Antibody mutations against a BsuPI-related putative proteinase inhibitor

The antibody Fv covers a largely hydrophobic face of this BsuPI-related putative proteinase inhibitor from Petroclostridium. Strands supply a floor of valine, leucine, isoleucine and tyrosine side chains, bordered by charged residues, loops and the N-terminal segment.

Target sequence: MHVPKKYIKMTDLGAKPQYDAAMMEEGLYESLILNNYQFRRNSLLKILLVKVNLGCKEAELHYNTGQRYEFVIKDRMNTEKWKWSVGKEFVPIDESLALEVGKSKVYSALWRIPKDSEPGIYMLEGWNTAEQLKDKKLKVRFNVIP

Starting Fv: VH: EVQLVESGGGLIQPGGSLRLSCAASGFTFSYFLMSWVRQAPGKGLEWVSVILLDGRAYYADSVKGRFTISRDNSKNTLYLQMNSLRAEDTAVYYCARMRILPGLDVWGQGTTVTVSS VL: DIQLTQSPSFLSASVGDRVTITCRASQGVSYFLAWYQQKPGKAPKLLIYAVDFLQSGVPSRFSGSGSGTEFTLTISSLQPEDFATYYCLHNYLESTFGLGTKVEIK

Co-folded model of the target and the binder:
Amino acid sequence: MHVPKKYIKMTDLGAKPQYDAAMMEEGLYESLILNNYQFRRNSLLKILLVKVNLGCKEAELHYNTGQRYEFVIKDRMNTEKWKWSVGKEFVPIDESLALEVGKSKVYSALWRIPKDSEPGIYMLEGWNTAEQLKDKKLKVRFNVIP
Amino acid sequence: EVQLVESGGGLIQPGGSLRLSCAASGFTFSYFLMSWVRQAPGKGLEWVSVILLDGRAYYADSVKGRFTISRDNSKNTLYLQMNSLRAEDTAVYYCARMRILPGLDVWGQGTTVTVSS
Amino acid sequence: DIQLTQSPSFLSASVGDRVTITCRASQGVSYFLAWYQQKPGKAPKLLIYAVDFLQSGVPSRFSGSGSGTEFTLTISSLQPEDFATYYCLHNYLESTFGLGTKVEIK
Repeated sequence: MHVPKKYIKMTDLGAKPQYDAAMMEEGLYESLILNNYQFRRNSLLKILLVKVNLGCKEAELHYNTGQRYEFVIKDRMNTEKWKWSVGKEFVPIDESLALEVGKSKVYSALWRIPKDSEPGIYMLEGWNTAEQLKDKKLKVRFNVIP
Repeated sequence: EVQLVESGGGLIQPGGSLRLSCAASGFTFSYFLMSWVRQAPGKGLEWVSVILLDGRAYYADSVKGRFTISRDNSKNTLYLQMNSLRAEDTAVYYCARMRILPGLDVWGQGTTVTVSS
Repeated sequence: DIQLTQSPSFLSASVGDRVTITCRASQGVSYFLAWYQQKPGKAPKLLIYAVDFLQSGVPSRFSGSGSGTEFTLTISSLQPEDFATYYCLHNYLESTFGLGTKVEIK
């Protein structure tokens, strides 16, 4: 069985606006998805991070804490406007989790865009916190309008 | 513009074979899963097959062993080889672009296959 | 194998009505549930994916909801162009369509 080994950024994929990014490495498919590409201030932004084992063997993912995923939103000046984990606590326990062939994990979060947000382009970054994946961040741009 | 254009449909006798093609444009074909979906006259949609990025494929039970999905990424083309055709294979066959989410987001116009004596 | 049961199979409604269509899965489908609209002679059109995510270009009168095994497509105020057949889809590695719900003019 052949499994693609290349990292693929789905945001490069065509003429239509893309509300998501995806990558696949060693049979693990990950996708970061927003519910829109344009939002008014004070509206609700919904995020999904999807991980699917499309490979030929079980994936073992090692975590140093109870945290499984992270989301960060930055403005066009690269200033962090939101980080999902802020104000949350995670057990400090190492754990390895198996993701069997054909199985998935889906993580979600909501962010209410602040009423005083500057209009313009923002970047959502999302990633799985497993040691194998923490440096493989997905990025999706979106626009905030008044 | 993202487009999918099916071709290769026609009239064929039971037991015959037919090969459908789907030409893709406006996106990086090799980054997407691809599916075939069919619709018999007056009936609902029926998923037929999907091909993964690594070439593995899944099939509906109604077509296993008779149909083969394949792709040629250098030509941006998806194929469906249909063998041992039966009357119940009569349908419009749609090509669709796929990711696990959002699913089947872009569809072709369909090509008609009629299996009749 | 996952089976999807749509209800009703047929619905008669007037312009301006709130319309609700239900899809029940034989087992949990997580976020892998989508809704499609199809008009005669045309390819299906994606409306809603991931249960409640609105596809680009789809009017905001369409919405999705549900979790686990029960899912709903809602049209808040039916328009003349919304008379069509609607399908739910469980879309994963293998996929399954519901049998469809035809929405007609009362």

None of these antibodies has been made or assayed, so structures and binding effects alike are predictions. Numbering is sequential along each chain. H: and L: mark the heavy and light chains, and residues without a prefix belong to the target. Each trial is compared with the baseline, the best design up to that point.

Trial 1. H:R56Y + L:F53W replaces an arginine that hydrogen-bonds to the backbone of Leu54 and Gly55, and a phenylalanine lying against Ile33, Leu34, Asn35, Lys46 and Leu48. When the pair is modeled, the complex is destabilized. H:Tyr56 turns to Met1 and His2, while L:Trp53 gains Ile47 but leaves Ile33 and Leu34. The salt bridge from L:Asp52 to Lys46 also disappears. Either mutation could be responsible.

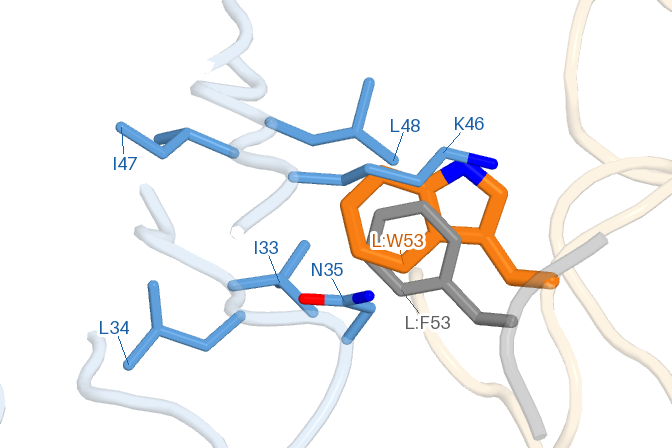
L:F53W among Ile33, Leu34, Asn35 and Lys46, with the old side chain gray, the new one orange and target residues blue. These views use one predicted model apiece and draw its polar contacts as dashes; only those that persist from model to model count as bonds in the text.

Trial 2. L:F32H changes a ring that rests on Val50. With this mutation, the binder is expected to grip more loosely than the baseline. The histidine hydrogen-bonds to Ser104, which probably fails to repay the lost hydrophobic contact and the cost of desolvating a polar ring.

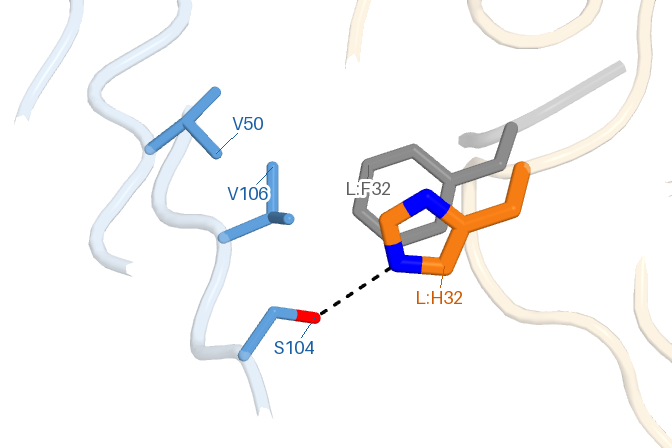
L:F32H beside Val50, Ser104 and Val106.

Trial 3. H:D54V replaces an aspartate sitting against Pro4. Predicted binding goes up, and the mutation joins the baseline. Valine touches both Val3 and Pro4, a nonpolar stretch that plausibly suits methyl groups better than a carboxylate.

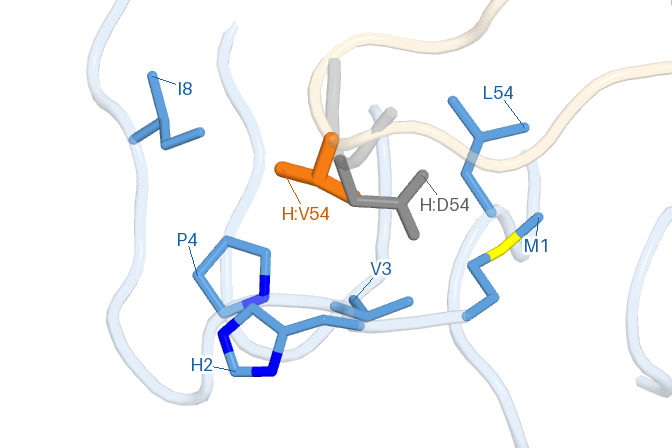
H:D54V near His2, Val3 and Pro4.

Trial 4. H:L52W enlarges a side chain in contact with Leu54. If we introduce it, we see roughly steady binding in the model, and the baseline stands. Tryptophan reaches Val101 as well, but H:Arg56 loses its hydrogen bond to Gly55, so gain and loss may cancel.

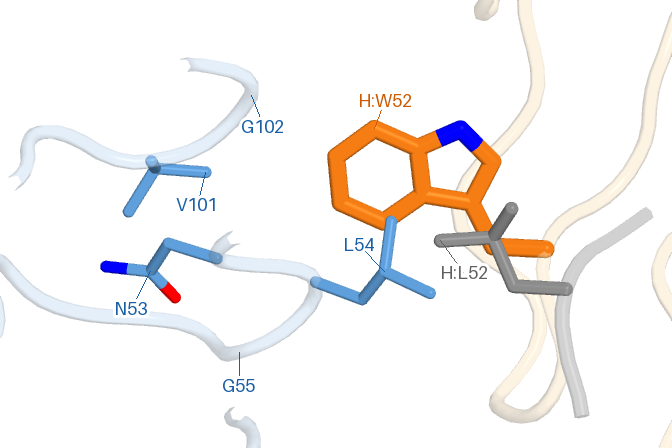
H:L52W beside Leu54, Gly55 and Val101.

Trial 5. H:V54D + H:P102Y removes the valine on Val3 and Pro4 and replaces a CDR-H3 proline that has no lasting target contact. The pair is predicted to be neutral for binding and is not kept. H:Asp54 lies against His2 and Val3, H:Tyr102 reaches Ile33, and neighboring contacts shuffle. A useful tyrosine may be offsetting the return of the aspartate.

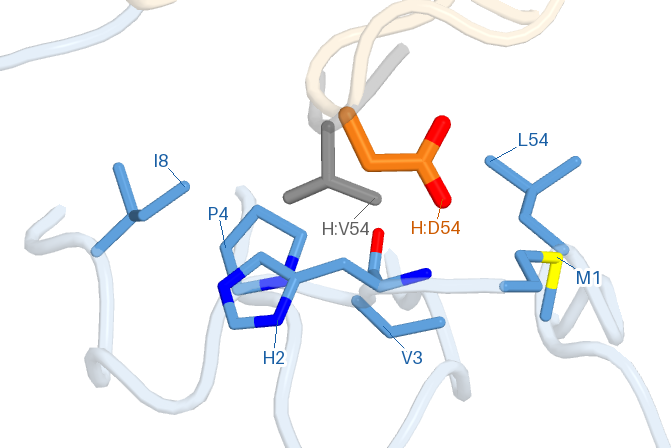
H:V54D near His2, Val3 and Pro4.

Trial 6. L:Y31L replaces a tyrosine that covers Leu48 and Val106 and hydrogen-bonds to Ser108. The model suggests that affinity ends up lower than before. Leucine keeps both hydrophobic contacts but cannot bond to Ser108, and the bond from L:Tyr92 to Ser104 goes too. Nonpolar contact alone seems insufficient here.

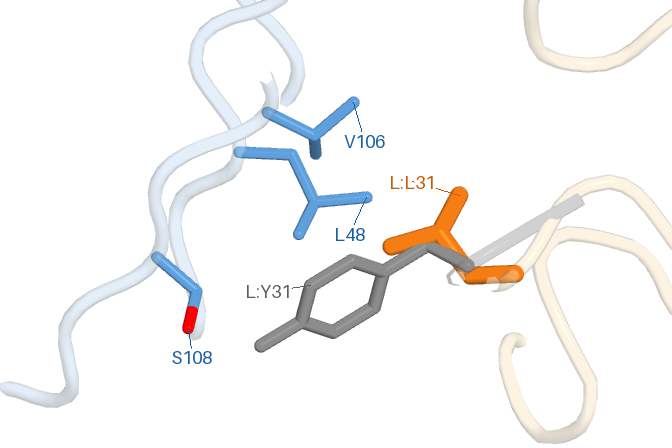
L:Y31L with Leu48, Val106 and Ser108.

Trial 7. H:L53F + L:S30D changes a leucine on Met24 and a serine that grazes Val106. Modeling them together gives a more stable complex, and both are carried forward. H:Phe53 spans Met24, Tyr29 and Leu54, while L:Asp30 remains marginal. The ring's wider hydrophobic coverage is the likelier explanation, although the two effects are not separated.

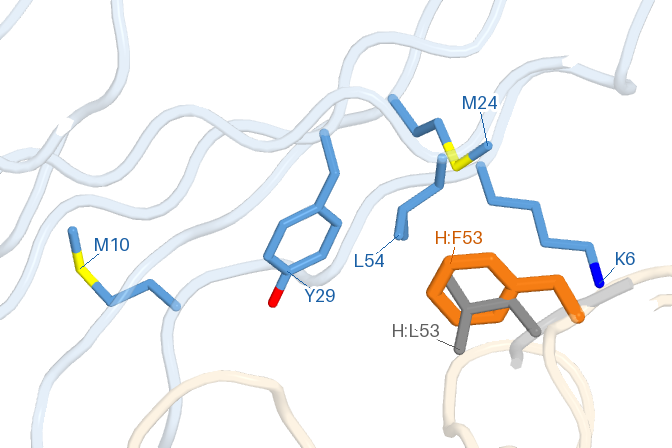
H:L53F among Met24, Tyr29 and Leu54.

Trial 8. H:I100P alters the CDR-H3 residue lying on Tyr29 and Val52. Once it is made, the predicted grip is about as tight as the baseline's, so isoleucine stays. Proline holds the same two partners, suggesting that either compact nonpolar residue will serve.

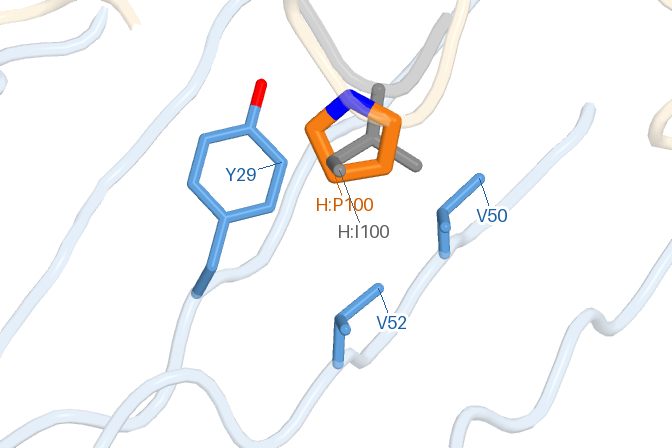
H:I100P with Tyr29, Val50 and Val52.

Trial 9. H:L52W again replaces the leucine on Leu54, now in a baseline carrying H:Phe53 and L:Asp30. Computed binding drops sharply. As before, tryptophan adds Val101 and the H:Arg56 bond to Gly55 is lost. This time L:Tyr31 also loses Ser108 and L:Phe32 loses Val106, despite some new packing elsewhere. Adjacent large rings at H:52 and H:53 may be hard to accommodate without disturbing the wider interface.

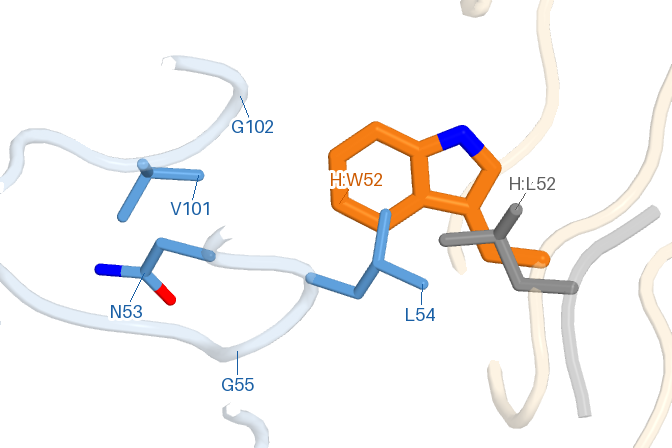
H:L52W with Asn53, Leu54, Gly55 and Val101.

Trial 10. L:Y92L removes a tyrosine that touches Gly102 and Ser104 and hydrogen-bonds to both. On introducing it, we see little change in predicted binding, and it is not adopted. Leucine settles against Val52 and Ser104, where hydrophobic packing may compensate for the missing bonds.

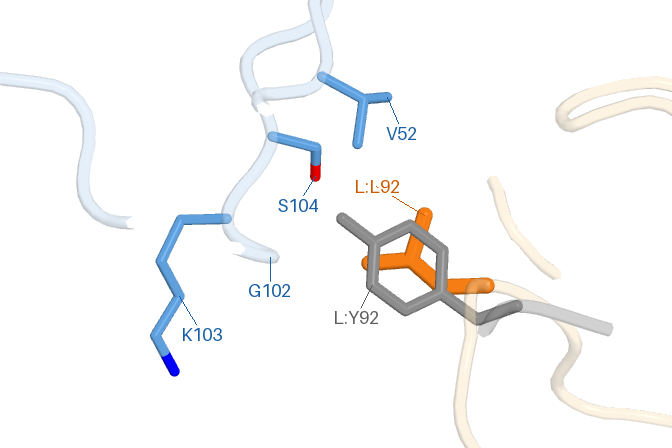
L:Y92L beside Val52, Gly102 and Ser104.

Trial 11. H:L52F puts another aromatic in place of the leucine touching Leu54. It is computed to be unfavorable for binding. Phenylalanine retains Leu54 and its neighbors gain N-terminal contacts, so the contacts do not explain the decline. Crowding beside H:Phe53 would fit both tryptophan trials as well.

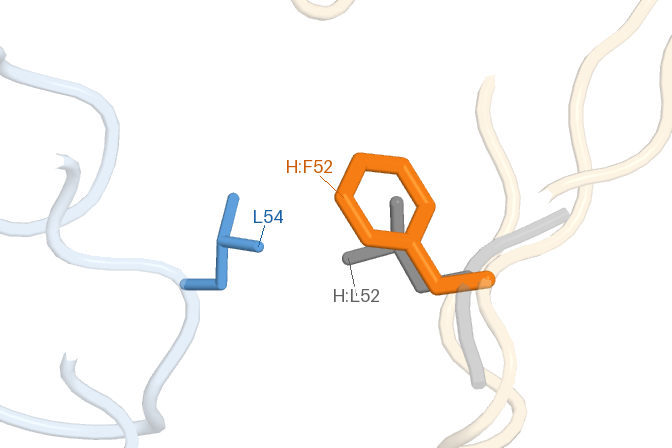
H:L52F against Leu54.

Trial 12. L:L54T changes a CDR-L2 leucine with no persistent target partner. The model leaves affinity about where it was, and the baseline is unchanged. Threonine only brushes Asn35, probably too little contact to matter.

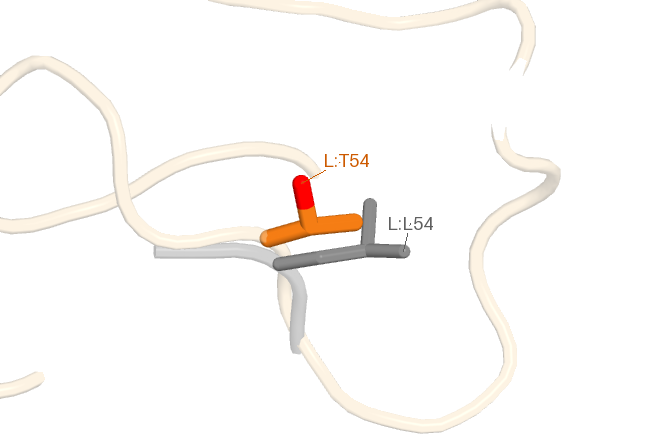
L:L54T, with no target residue near enough to draw.

Trial 13. H:Y31N replaces a CDR-H1 tyrosine resting on Ile8. The modeled complex is essentially unaffected, and tyrosine is retained. Asparagine finds no stable partner, which suggests that the Ile8 contact contributes little.

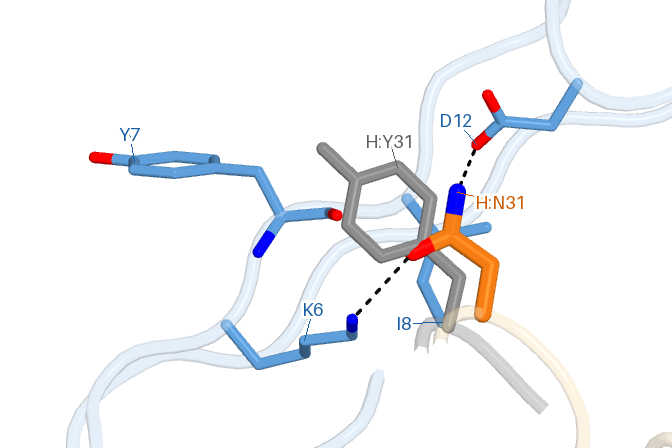
H:Y31N near Lys6, Tyr7, Ile8 and Asp12.

Trial 14. H:R99S + H:I100L changes the arginine salt-bridged to Asp20 and the isoleucine on Tyr29 and Val52. With both in place, the binder is predicted to hold the target more loosely. H:Ser99 scarcely reaches Tyr29, H:Leu100 keeps only Val52, and H:Phe53 trades Met24 and Tyr29 for Met23. The missing charge pair and the thinner packing around Tyr29 could both contribute.

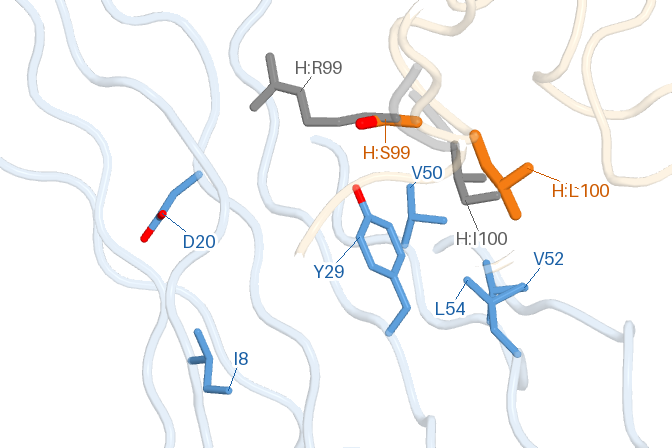
H:R99S + H:I100L with Asp20, Tyr29 and Val52.

Trial 15. H:F53L + L:Y49L replaces the ring spanning Met24, Tyr29 and Leu54, along with a framework tyrosine that skims Ile33 and Leu34. Predicted binding falls steeply. H:Leu53 hardly meets Met24, and L:Leu49 makes no sustained contact. Uncovering that three-residue patch is a likely cause, consistent with trial 7, but the framework mutation may share the cost.

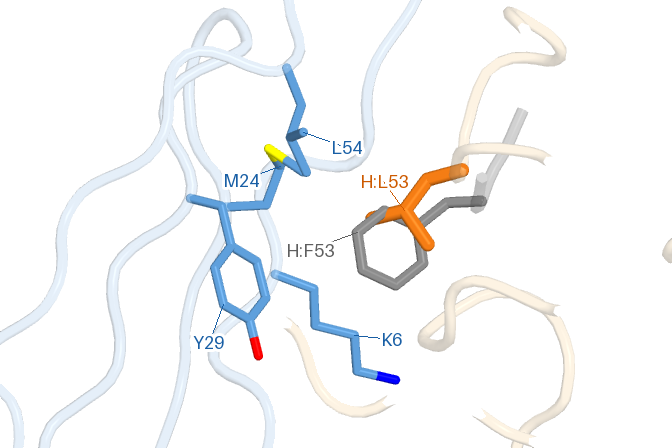
H:F53L among Met24, Tyr29 and Leu54.

Trial 16. H:P102M replaces the CDR-H3 proline that still has no regular target partner. Introducing it gives tighter binding in the model, and it enters the baseline. Methionine reaches Asp20 and Ile33, and H:Leu101 gains Leu48 and Val50, although CDR-L3 gives up two interactions. The flexible side chain probably fills unused space, and removing proline may help the loop settle onto the strands.

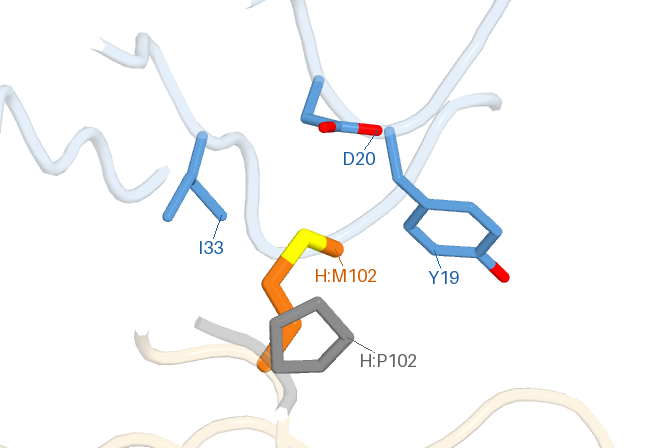
H:P102M with Tyr19, Asp20 and Ile33.

Trial 17. H:L101Y + L:F53P changes the leucine on Ile33, Leu48, Val50 and Val106, and the phenylalanine covering Ile33 through Asn35, Lys46 and Leu48. The pair is predicted to be strongly unfavorable for binding. The antibody shifts on the target, leaving H:Tyr101 on Ser31 and Ile33 and L:Pro53 on Asn35 alone. H:Met102 loses Ile33, and L:Tyr31 loses Ser108. Tyrosine may be too large for this central site, or proline too small to replace the phenyl ring, or both.

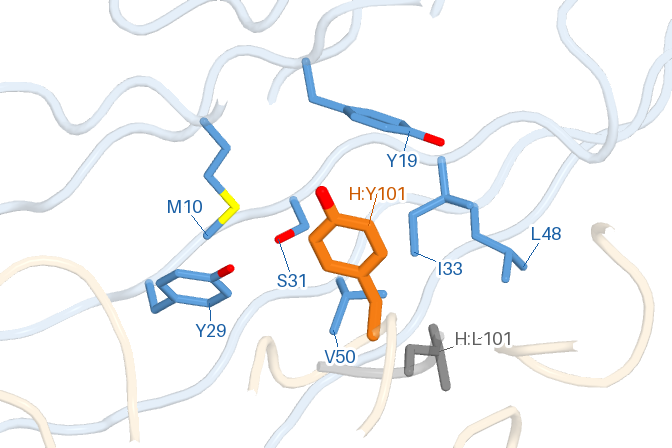
H:L101Y among Ser31, Ile33, Leu48 and Val50.

The best design is that of trial 16, carrying H:L53F + H:D54V + H:P102M + L:S30D. Its predicted binding is far better than that of the starting Fv, and its interface is modeled with confidence.

Final Fv: VH: EVQLVESGGGLIQPGGSLRLSCAASGFTFSYFLMSWVRQAPGKGLEWVSVILFVGRAYYADSVKGRFTISRDNSKNTLYLQMNSLRAEDTAVYYCARMRILMGLDVWGQGTTVTVSS VL: DIQLTQSPSFLSASVGDRVTITCRASQGVDYFLAWYQQKPGKAPKLLIYAVDFLQSGVPSRFSGSGSGTEFTLTISSLQPEDFATYYCLHNYLESTFGLGTKVEIK

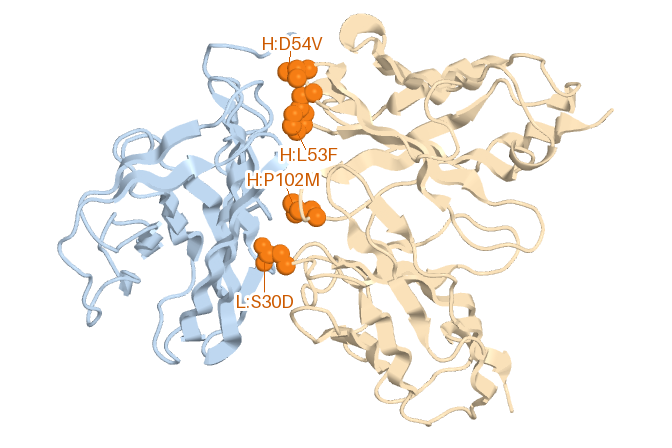
The final complex, with the target pale blue, the binder pale orange and the mutated side chains as orange spheres.

The predictions favor close hydrophobic coverage of this face: an aromatic at H:53 over Met24, Tyr29 and Leu54, a small nonpolar residue at H:54 by Pro4, and methionine at H:102 against Ile33. The best design keeps H:Leu101 and L:Phe53 over Ile33 and Leu48, and H:Arg99 paired with Asp20, though the evidence for these, as for H:Phe53, comes from paired mutations. Near Val106, the model prefers tyrosine at L:31, able to reach Ser108, and phenylalanine at L:32. The backbone bonds of H:Arg56 and the salt bridge from L:Asp52 to Lys46 also look worth preserving.

H:31, H:100, L:54 and L:92 each tolerate a substitution without gaining from it. The predictions argue against a large ring at H:52 alongside H:Phe53, against exchanging the nonpolar ring at L:32 for a polar one, and against reaching for new contacts at the expense of established packing and salt bridges.